# Mutating a minibinder against glycine cleavage system H protein

The target is glycine cleavage system H protein.

Target sequence: MSRYFTEDHEWVDVDGDIGTVGISEYAQSQLGDIVFVDVPEDGKALSKGDEAAVVESVKAASDVYSPVSGNVLEGNSQLADDPSLVNSDAEGEGWFFKITLSDPSELETLMDETAYEAFVAKL

Starting binder sequence: SRFVALLMRMKERGELIYIINDPALKAEVIKGLKREMSALLSIKRGYRRIKRIFPGDMEIHREADEGIEEVDAEGAKVRILLYILLNN

Predicted complex (target, then binder):
């Protein structure tokens, strides 16, 4: 399993041809208390950079962009009942959706964990 | 919407405590607010899609941008109400 990050603070964990997507610990800390999450429907076709999900806090609404192209396998149904899971476990159980990758070469354009940590340190 | 407007007036009058102190009612109101947010997001996505389909039409873009602004303003009210109810 390998984890990659975007400059918009999305992460993707890749296991075979399946990616799990969420937002980083840094992103949730900047948003504050999350009160609503909208995840994509099963089967939705996404291209890298598409608006895939929405996260709402009292301070802001933010789009979550897909870090990779593919078809959505499932959204995290727990977030409808408990959006604060994104605050408490952003990089674990607070995942947003799973996607079957259509173009694994896109991962080469993303940051690994070390590069992302360096990116965040400069913010 | 009338539902969000009523709740905002109740907030202004300090009347949300009546909802907070009734767990069954609070749960129903939270559910209603989540439905409002979902509907607002659907409308916003519709405006965004229209803009992508008509990229050179300045009047359509102006109308869509005004609509998105109204959706965002309503969404801000929903977020505040959800925050209060989810944390009390």
């Amino acid at each position: 399993m390998s984890r990659y990050f975007t400059e918009d603070h999305e992460w993707v964990d890749v296991d075979g041809d399946i990616g799990t997507v969420g937002i980083s610990e840094y992103a949730q800390s900047q948003l504050g208390d999350i009160v609503f999450v909208d995840v994509p429907e099963d089967g939705k076709a996404l291209s890298k950079g598409d608006e895939a999900a929405v996260v709402e806090s009292v301070k802001a609404a933010s789009d979550v962009y897909s870090p990779v192209s593919g078809n959505v396998l499932e959204g995290n149904s727990q977030l409808a009942d408990d959006p604060s899971l994104v605050n408490s476990d952003a990089e674990g159980e607070g995942w947003f959706f799973k996607i079957t990758l259509s173009d694994p070469s896109e991962l080469e354009t993303l940051m690994d964990e070390t590069a992302y940590e360096a990116f965040v340190a400069k913010l | 919407s009338r539902f969000v407007a009523l709740l905002m007036r109740m907030k202004e009058r300090g009347e949300l405590i009546y909802i907070i102190n009734d767990p069954a009612l609070k749960a129903e109101v939270i559910k209603g607010l989540k439905r409002e947010m979902s509907a607002l997001l659907s409308i916003k996505r519709g405006y965004r899609r229209i803009k992508r389909i008509f990229p050179g039409d300045m009047e359509i873009h102006r109308e869509a941008d005004e609509g998105i602004e109204e959706v965002d303003a309503e969404g801000a009210k929903v977020r505040i109400l959800l925050y209060i109810l989810l944390n009390n």

All structures and binding effects here are computed, and would have to be confirmed by experiment.

## Mutant 1: S38K

Binder S38, in helix 3, only grazes target F36. What does a lysine here do to the starting design?

Prediction: Computed binding goes up, and S38K is carried forward in the running best. The lysine forms a salt bridge with target D38. Its length and positive charge probably let it engage a carboxylate that serine cannot reach.

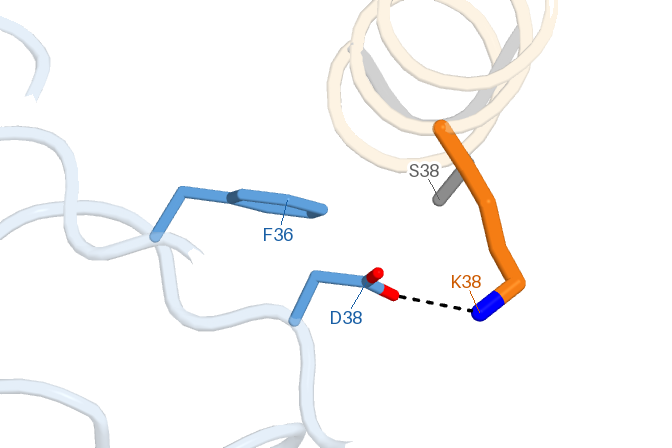
Binder mutation S38K, with the old side chain in gray, the new one in orange, and target F36 and D38 in blue. Throughout, dashed lines are the polar contacts of just the one model drawn; the discussion ignores those that don't recur across predictions.

## Mutant 2: R45W

Binder R45, further along helix 3, also forms a salt bridge with target D38. How does tryptophan fare in its place?

Prediction: The mutation is expected to reduce affinity greatly, and it is dropped. The mutant cannot be placed reliably on the target, so its contacts are unknown. Lost charge and an awkwardly bulky ring may both contribute.

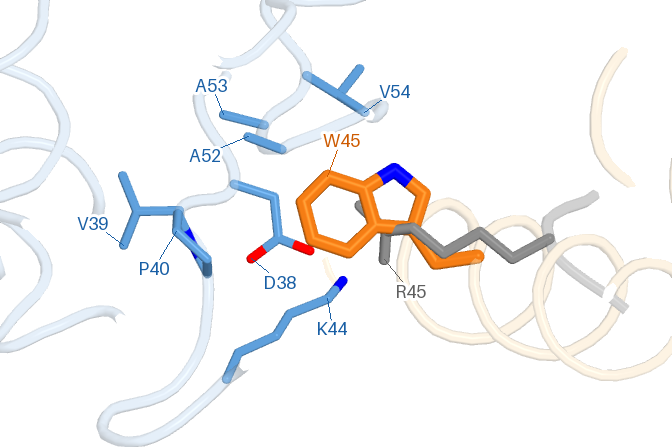
Binder mutation R45W, with target residues including D38, P40 and V54.

## Mutant 3: R45D

What if binder R45, the partner of target D38, becomes a negatively charged aspartate?

Prediction: Computed binding goes down, so the running best keeps R45. The aspartate makes no lasting contact with the target. The likely cost is the salt bridge, which one carboxylate cannot form with another.

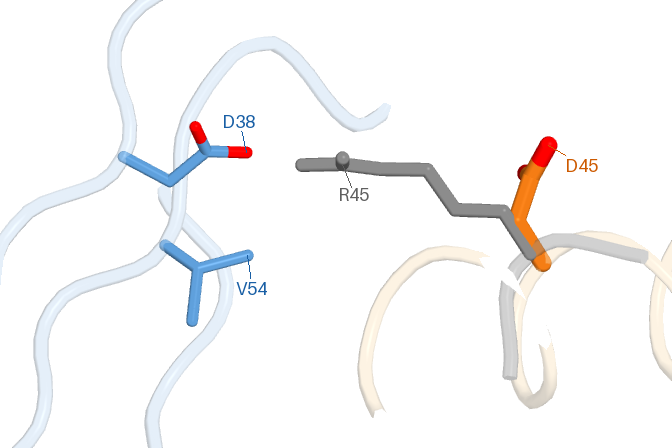
Binder mutation R45D, with target D38 and V54.

## Mutant 4: L82Y

In helix 4, binder L82 rests against target V35. What follows from replacing it with tyrosine?

Prediction: A large drop in computed binding leaves L82 in place. No dependable bound arrangement emerges for the mutant. One possibility is that the space beside target V35 suits leucine but cannot accommodate a longer, rigid ring with a polar tip.

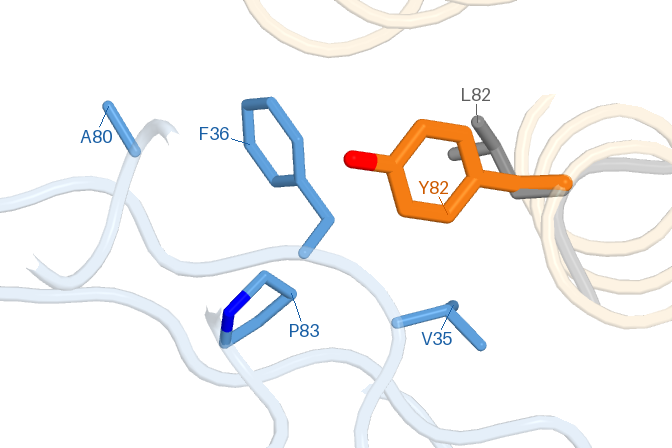
Binder mutation L82Y laid onto the earlier design's pose, with target V35, F36, A80 and P83.

## Mutant 5: R45A

Alanine trims binder R45, which pairs with target D38, to a methyl group. How does binding respond?

Prediction: This mutation is expected to reduce affinity and is not kept. Alanine has no stable contact with the target. Since neutral alanine and acidic aspartate both fall short, the missing salt bridge is the simplest shared explanation, with bulk perhaps adding to tryptophan's larger penalty.

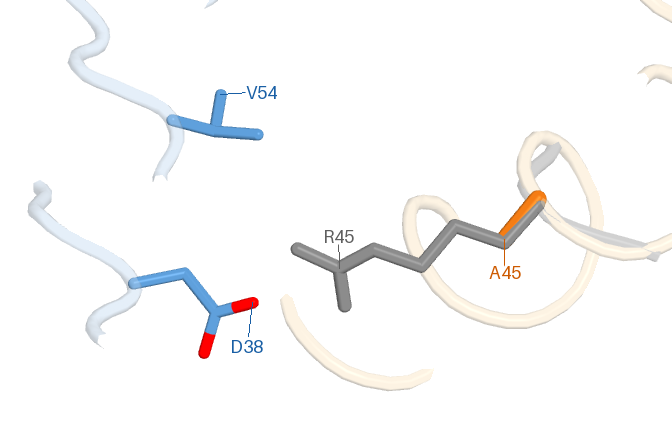
Binder mutation R45A, with target D38 and V54.

## Mutant 6: L41R

Binder L41, in helix 3, nestles against the target strand residues F36, D38 and V54. What happens when it becomes arginine?

Prediction: Computed binding goes down sharply, and L41 stays. The mutant's position on the target is too uncertain to assign contacts. Despite the nearby acid, target F36 and V54 probably call for a nonpolar partner, and burying a charge against them would be costly.

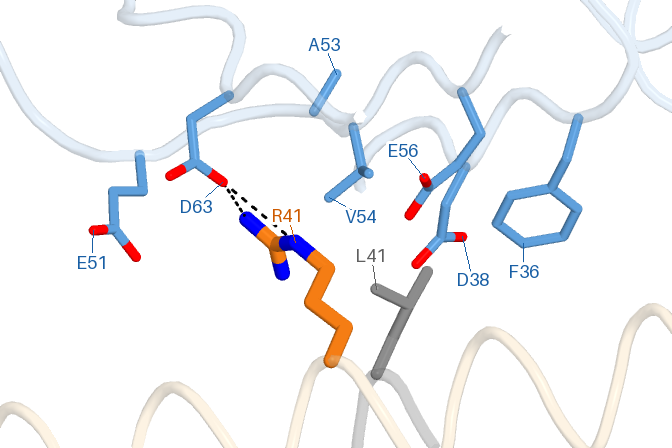
Binder mutation L41R, with target residues including F36, D38 and V54.

## Mutant 7: K34R

Binder K34, in helix 3, lies against target F36 and hydrogen-bonds to the backbone of target A80. What does exchanging it for arginine do?

Prediction: Computed binding is about the same, and the running best retains K34. Arginine preserves those contacts and also meets target D81 through packing, a backbone hydrogen bond and a salt bridge. Elsewhere, binder R79 stops packing against target S57. Gains and losses may offset each other, or the new contacts may simply be worth little.

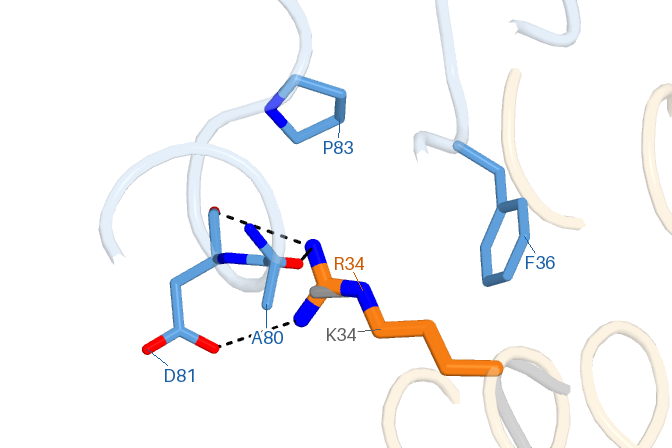
Binder mutation K34R, with target F36, A80, D81 and P83.

## Mutant 8: G75K

Binder G75, in helix 4, has no consistent contact with the target. What is the effect of a lysine there?

Prediction: G75K is expected to enhance affinity, and it joins S38K in the running best. The lysine forms a salt bridge with target E56, which plausibly explains the gain. Replacing flexible glycine may also steady the helix.

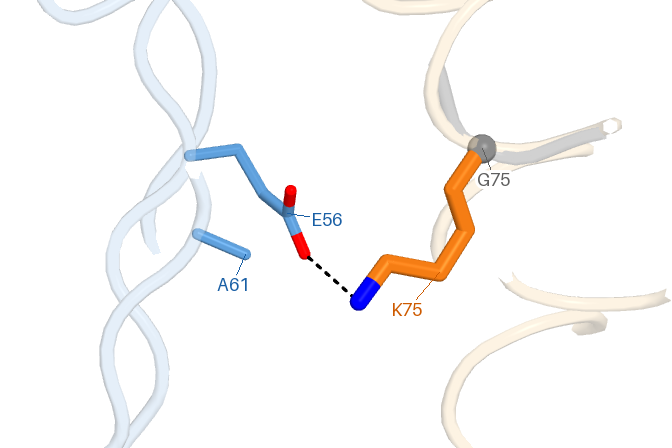
Binder mutation G75K, with target E56 and A61.

## Mutant 9: K34R

With G75K present, binder K34 still touches target F36 and bonds to the backbone of target A80. How does arginine compare in this background?

Prediction: Expected affinity is essentially unchanged, so K34 remains. Arginine again adds packing, a backbone hydrogen bond and a salt bridge with target D81, this time with no loss elsewhere. That suggests these contacts bring little net benefit, perhaps because they replace favorable interactions with water.

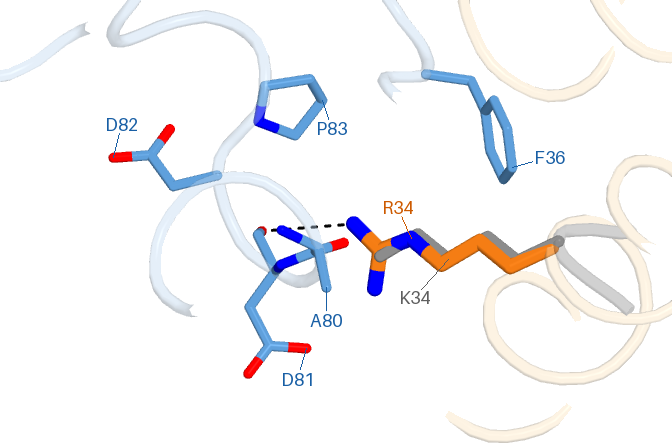
Binder mutation K34R, with target F36, A80, D81, D82 and P83.

## Mutant 10: A27K

Binder A27, in helix 3, makes no sustained contact with the target. What does mutating it to lysine do?

Prediction: Computed binding holds about level, and the mutation is left out. The lysine finds no regular partner either. Extra positive charge apparently offers little unless it lies within reach of a target acid.

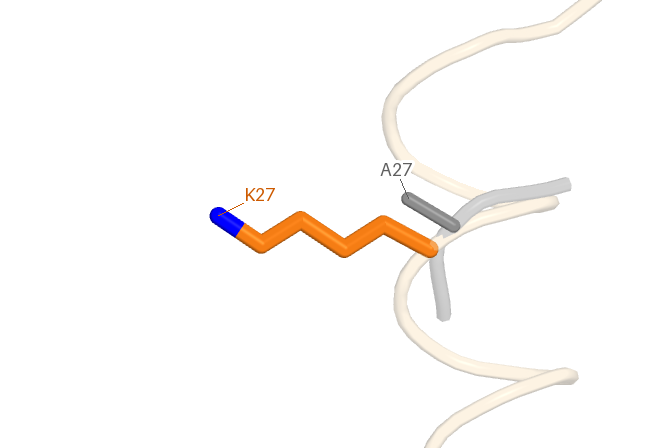
Binder mutation A27K, with no target residue close enough to be drawn.

## Mutant 11: R48Y

Binder R48, in helix 3, leans on target E51 and forms salt bridges with target E51 and D63. How does tyrosine perform here?

Prediction: The mutation is expected to reduce affinity substantially, so R48 is retained. Tyrosine keeps no persistent hold on the target. Its neutral ring presumably cannot replace a positive guanidinium group shared between neighboring carboxylates.

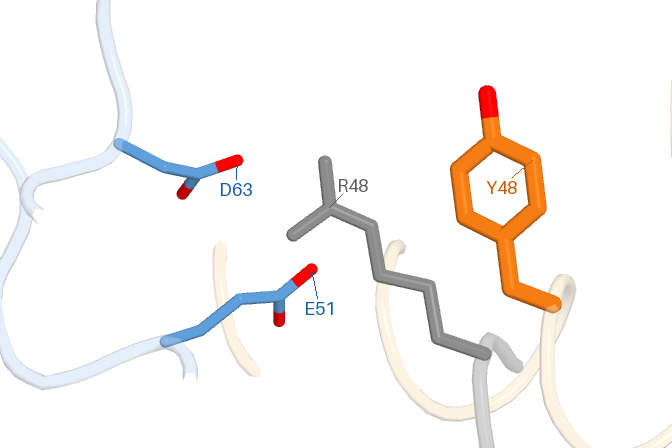
Binder mutation R48Y, with target E51 and D63.

## Mutant 12: R79W

In helix 4, binder R79 sits against target V35 and E56, forms a salt bridge with that glutamate, and hydrogen-bonds to the backbone of target S57. What comes of substituting tryptophan?

Prediction: Computed binding falls steeply, and the running best is unchanged. No trustworthy placement of the mutant is found. Tryptophan lacks arginine's charge and flexibility, so lost polar interactions and a poor fit are both plausible causes.

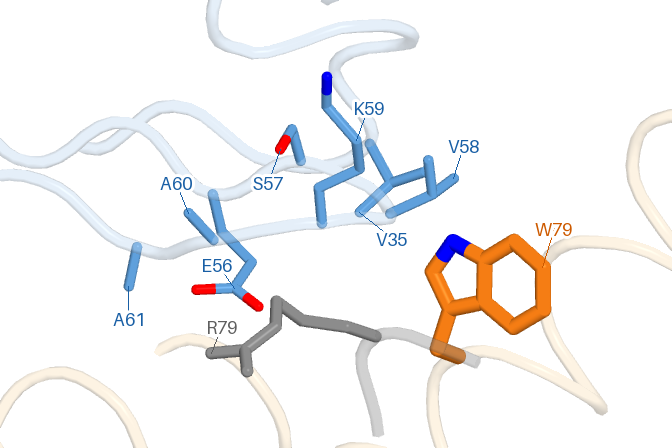
Binder mutation R79W, with target residues including V35, E56 and S57.

## Mutant 13: Y83E

Binder Y83, in helix 4, hydrogen-bonds to target D33 and lies across target D33, V35 and V58. What if it becomes glutamate?

Prediction: A large reduction in affinity is expected, and Y83 stays. Glutamate still touches target V35 and V58 but brings a negative charge close to target D33. Repulsion in place of a hydrogen bond, together with the loss of the broad aromatic surface, probably accounts for the decline.

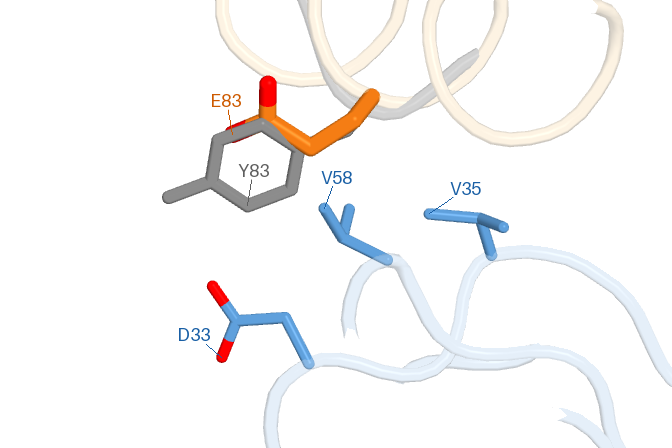
Binder mutation Y83E, with target D33, V35 and V58.

## Mutant 14: M37H

Binder M37, in helix 3, fits against target F36 and E56. How does histidine compare?

Prediction: Computed binding goes far down, so the mutation is discarded. Histidine touches the same residues and adds a hydrogen bond to target E56, while binder K34 loses its packing against target F36. The new bond seemingly cannot make up for replacing a pliable, nonpolar chain with a polar ring beside that phenylalanine.

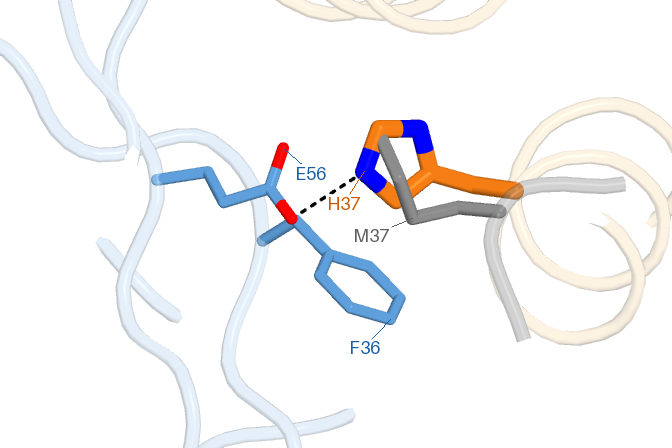
Binder mutation M37H, with target F36 and E56.

## Mutant 15: R79L

Binder R79 combines packing against target V35 and E56 with a salt bridge to E56 and a hydrogen bond to the target S57 backbone. What does leucine do in this position?

Prediction: R79L is expected to reduce affinity severely and is not adopted. Leucine still rests on target V35 and E56, and binder I80 gains contact with target V58, but the salt bridge and hydrogen bond vanish. Taken with R79W, this suggests that the position depends on arginine's charged, hydrogen-bonding tip.

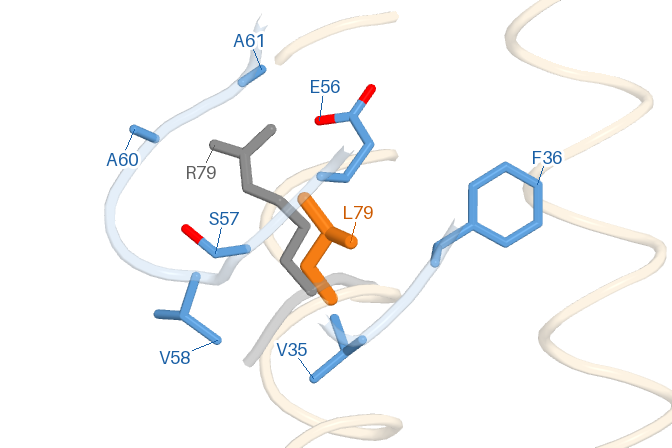
Binder mutation R79L, with target residues including V35, E56, S57 and V58.

## Mutant 16: K75Y

Binder K75, introduced earlier in helix 4, forms a salt bridge with target E56. What happens when tyrosine takes its place?

Prediction: Computed binding goes down by a wide margin, and K75 is kept. How the mutant would sit on the target is unresolved. Removing the charge that pairs with target E56 is a likely cause, and the ring may also crowd the interface in a way that glycine and lysine do not.

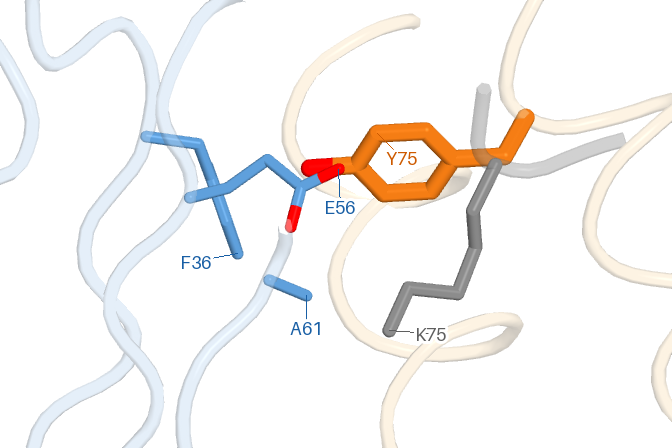
Binder mutation K75Y, with target F36, E56 and A61.

## The final design: S38K and G75K

The best design overall carries S38K and G75K. Its computed binding is far above that of the starting design, and its interface is predicted with confidence.

Final binder sequence: SRFVALLMRMKERGELIYIINDPALKAEVIKGLKREMKALLSIKRGYRRIKRIFPGDMEIHREADEGIEEVDAEKAKVRILLYILLNN

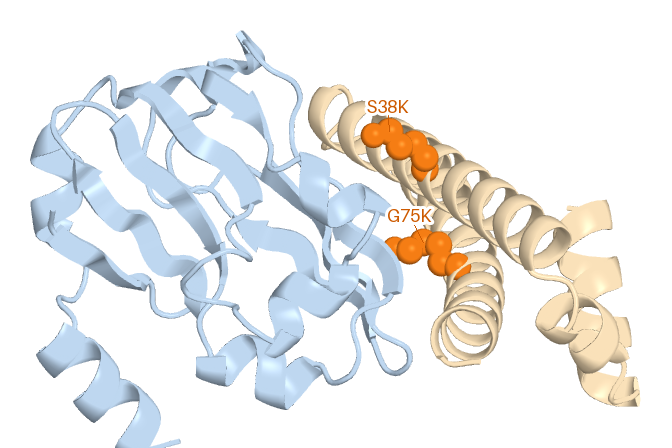
The whole final complex, with the target in pale blue, the binder in pale orange, and the side chains introduced by S38K and G75K as orange spheres.

## What this target wants from a binder

The predictions favor long, positive side chains on helices 3 and 4, each within reach of a target acid. Binder K38 and R45 pair with target D38, binder R48 with target E51 and D63, and binder K75 and R79 with target E56. Binder R52 also pairs with target E51 in the final model, though no mutant tests it. At binder position 34, lysine and arginine serve about equally.

Against target V35, F36, V54 and V58, the predictions favor nonpolar surfaces of suitable shape: flexible methionine at binder position 37, leucine at 41 and 82, and tyrosine at 83, which also hydrogen-bonds to target D33. Binder L86 touches target V35 as well but is untested.

The predictions argue against trading salt bridges for neutral or acidic side chains, placing an acid beside target D33, putting arginine at binder position 41 or histidine at 37, and introducing bulky aromatics at 45, 48, 75, 79 or 82. Positive charge without a partner, as at binder position 27, is expected to add little.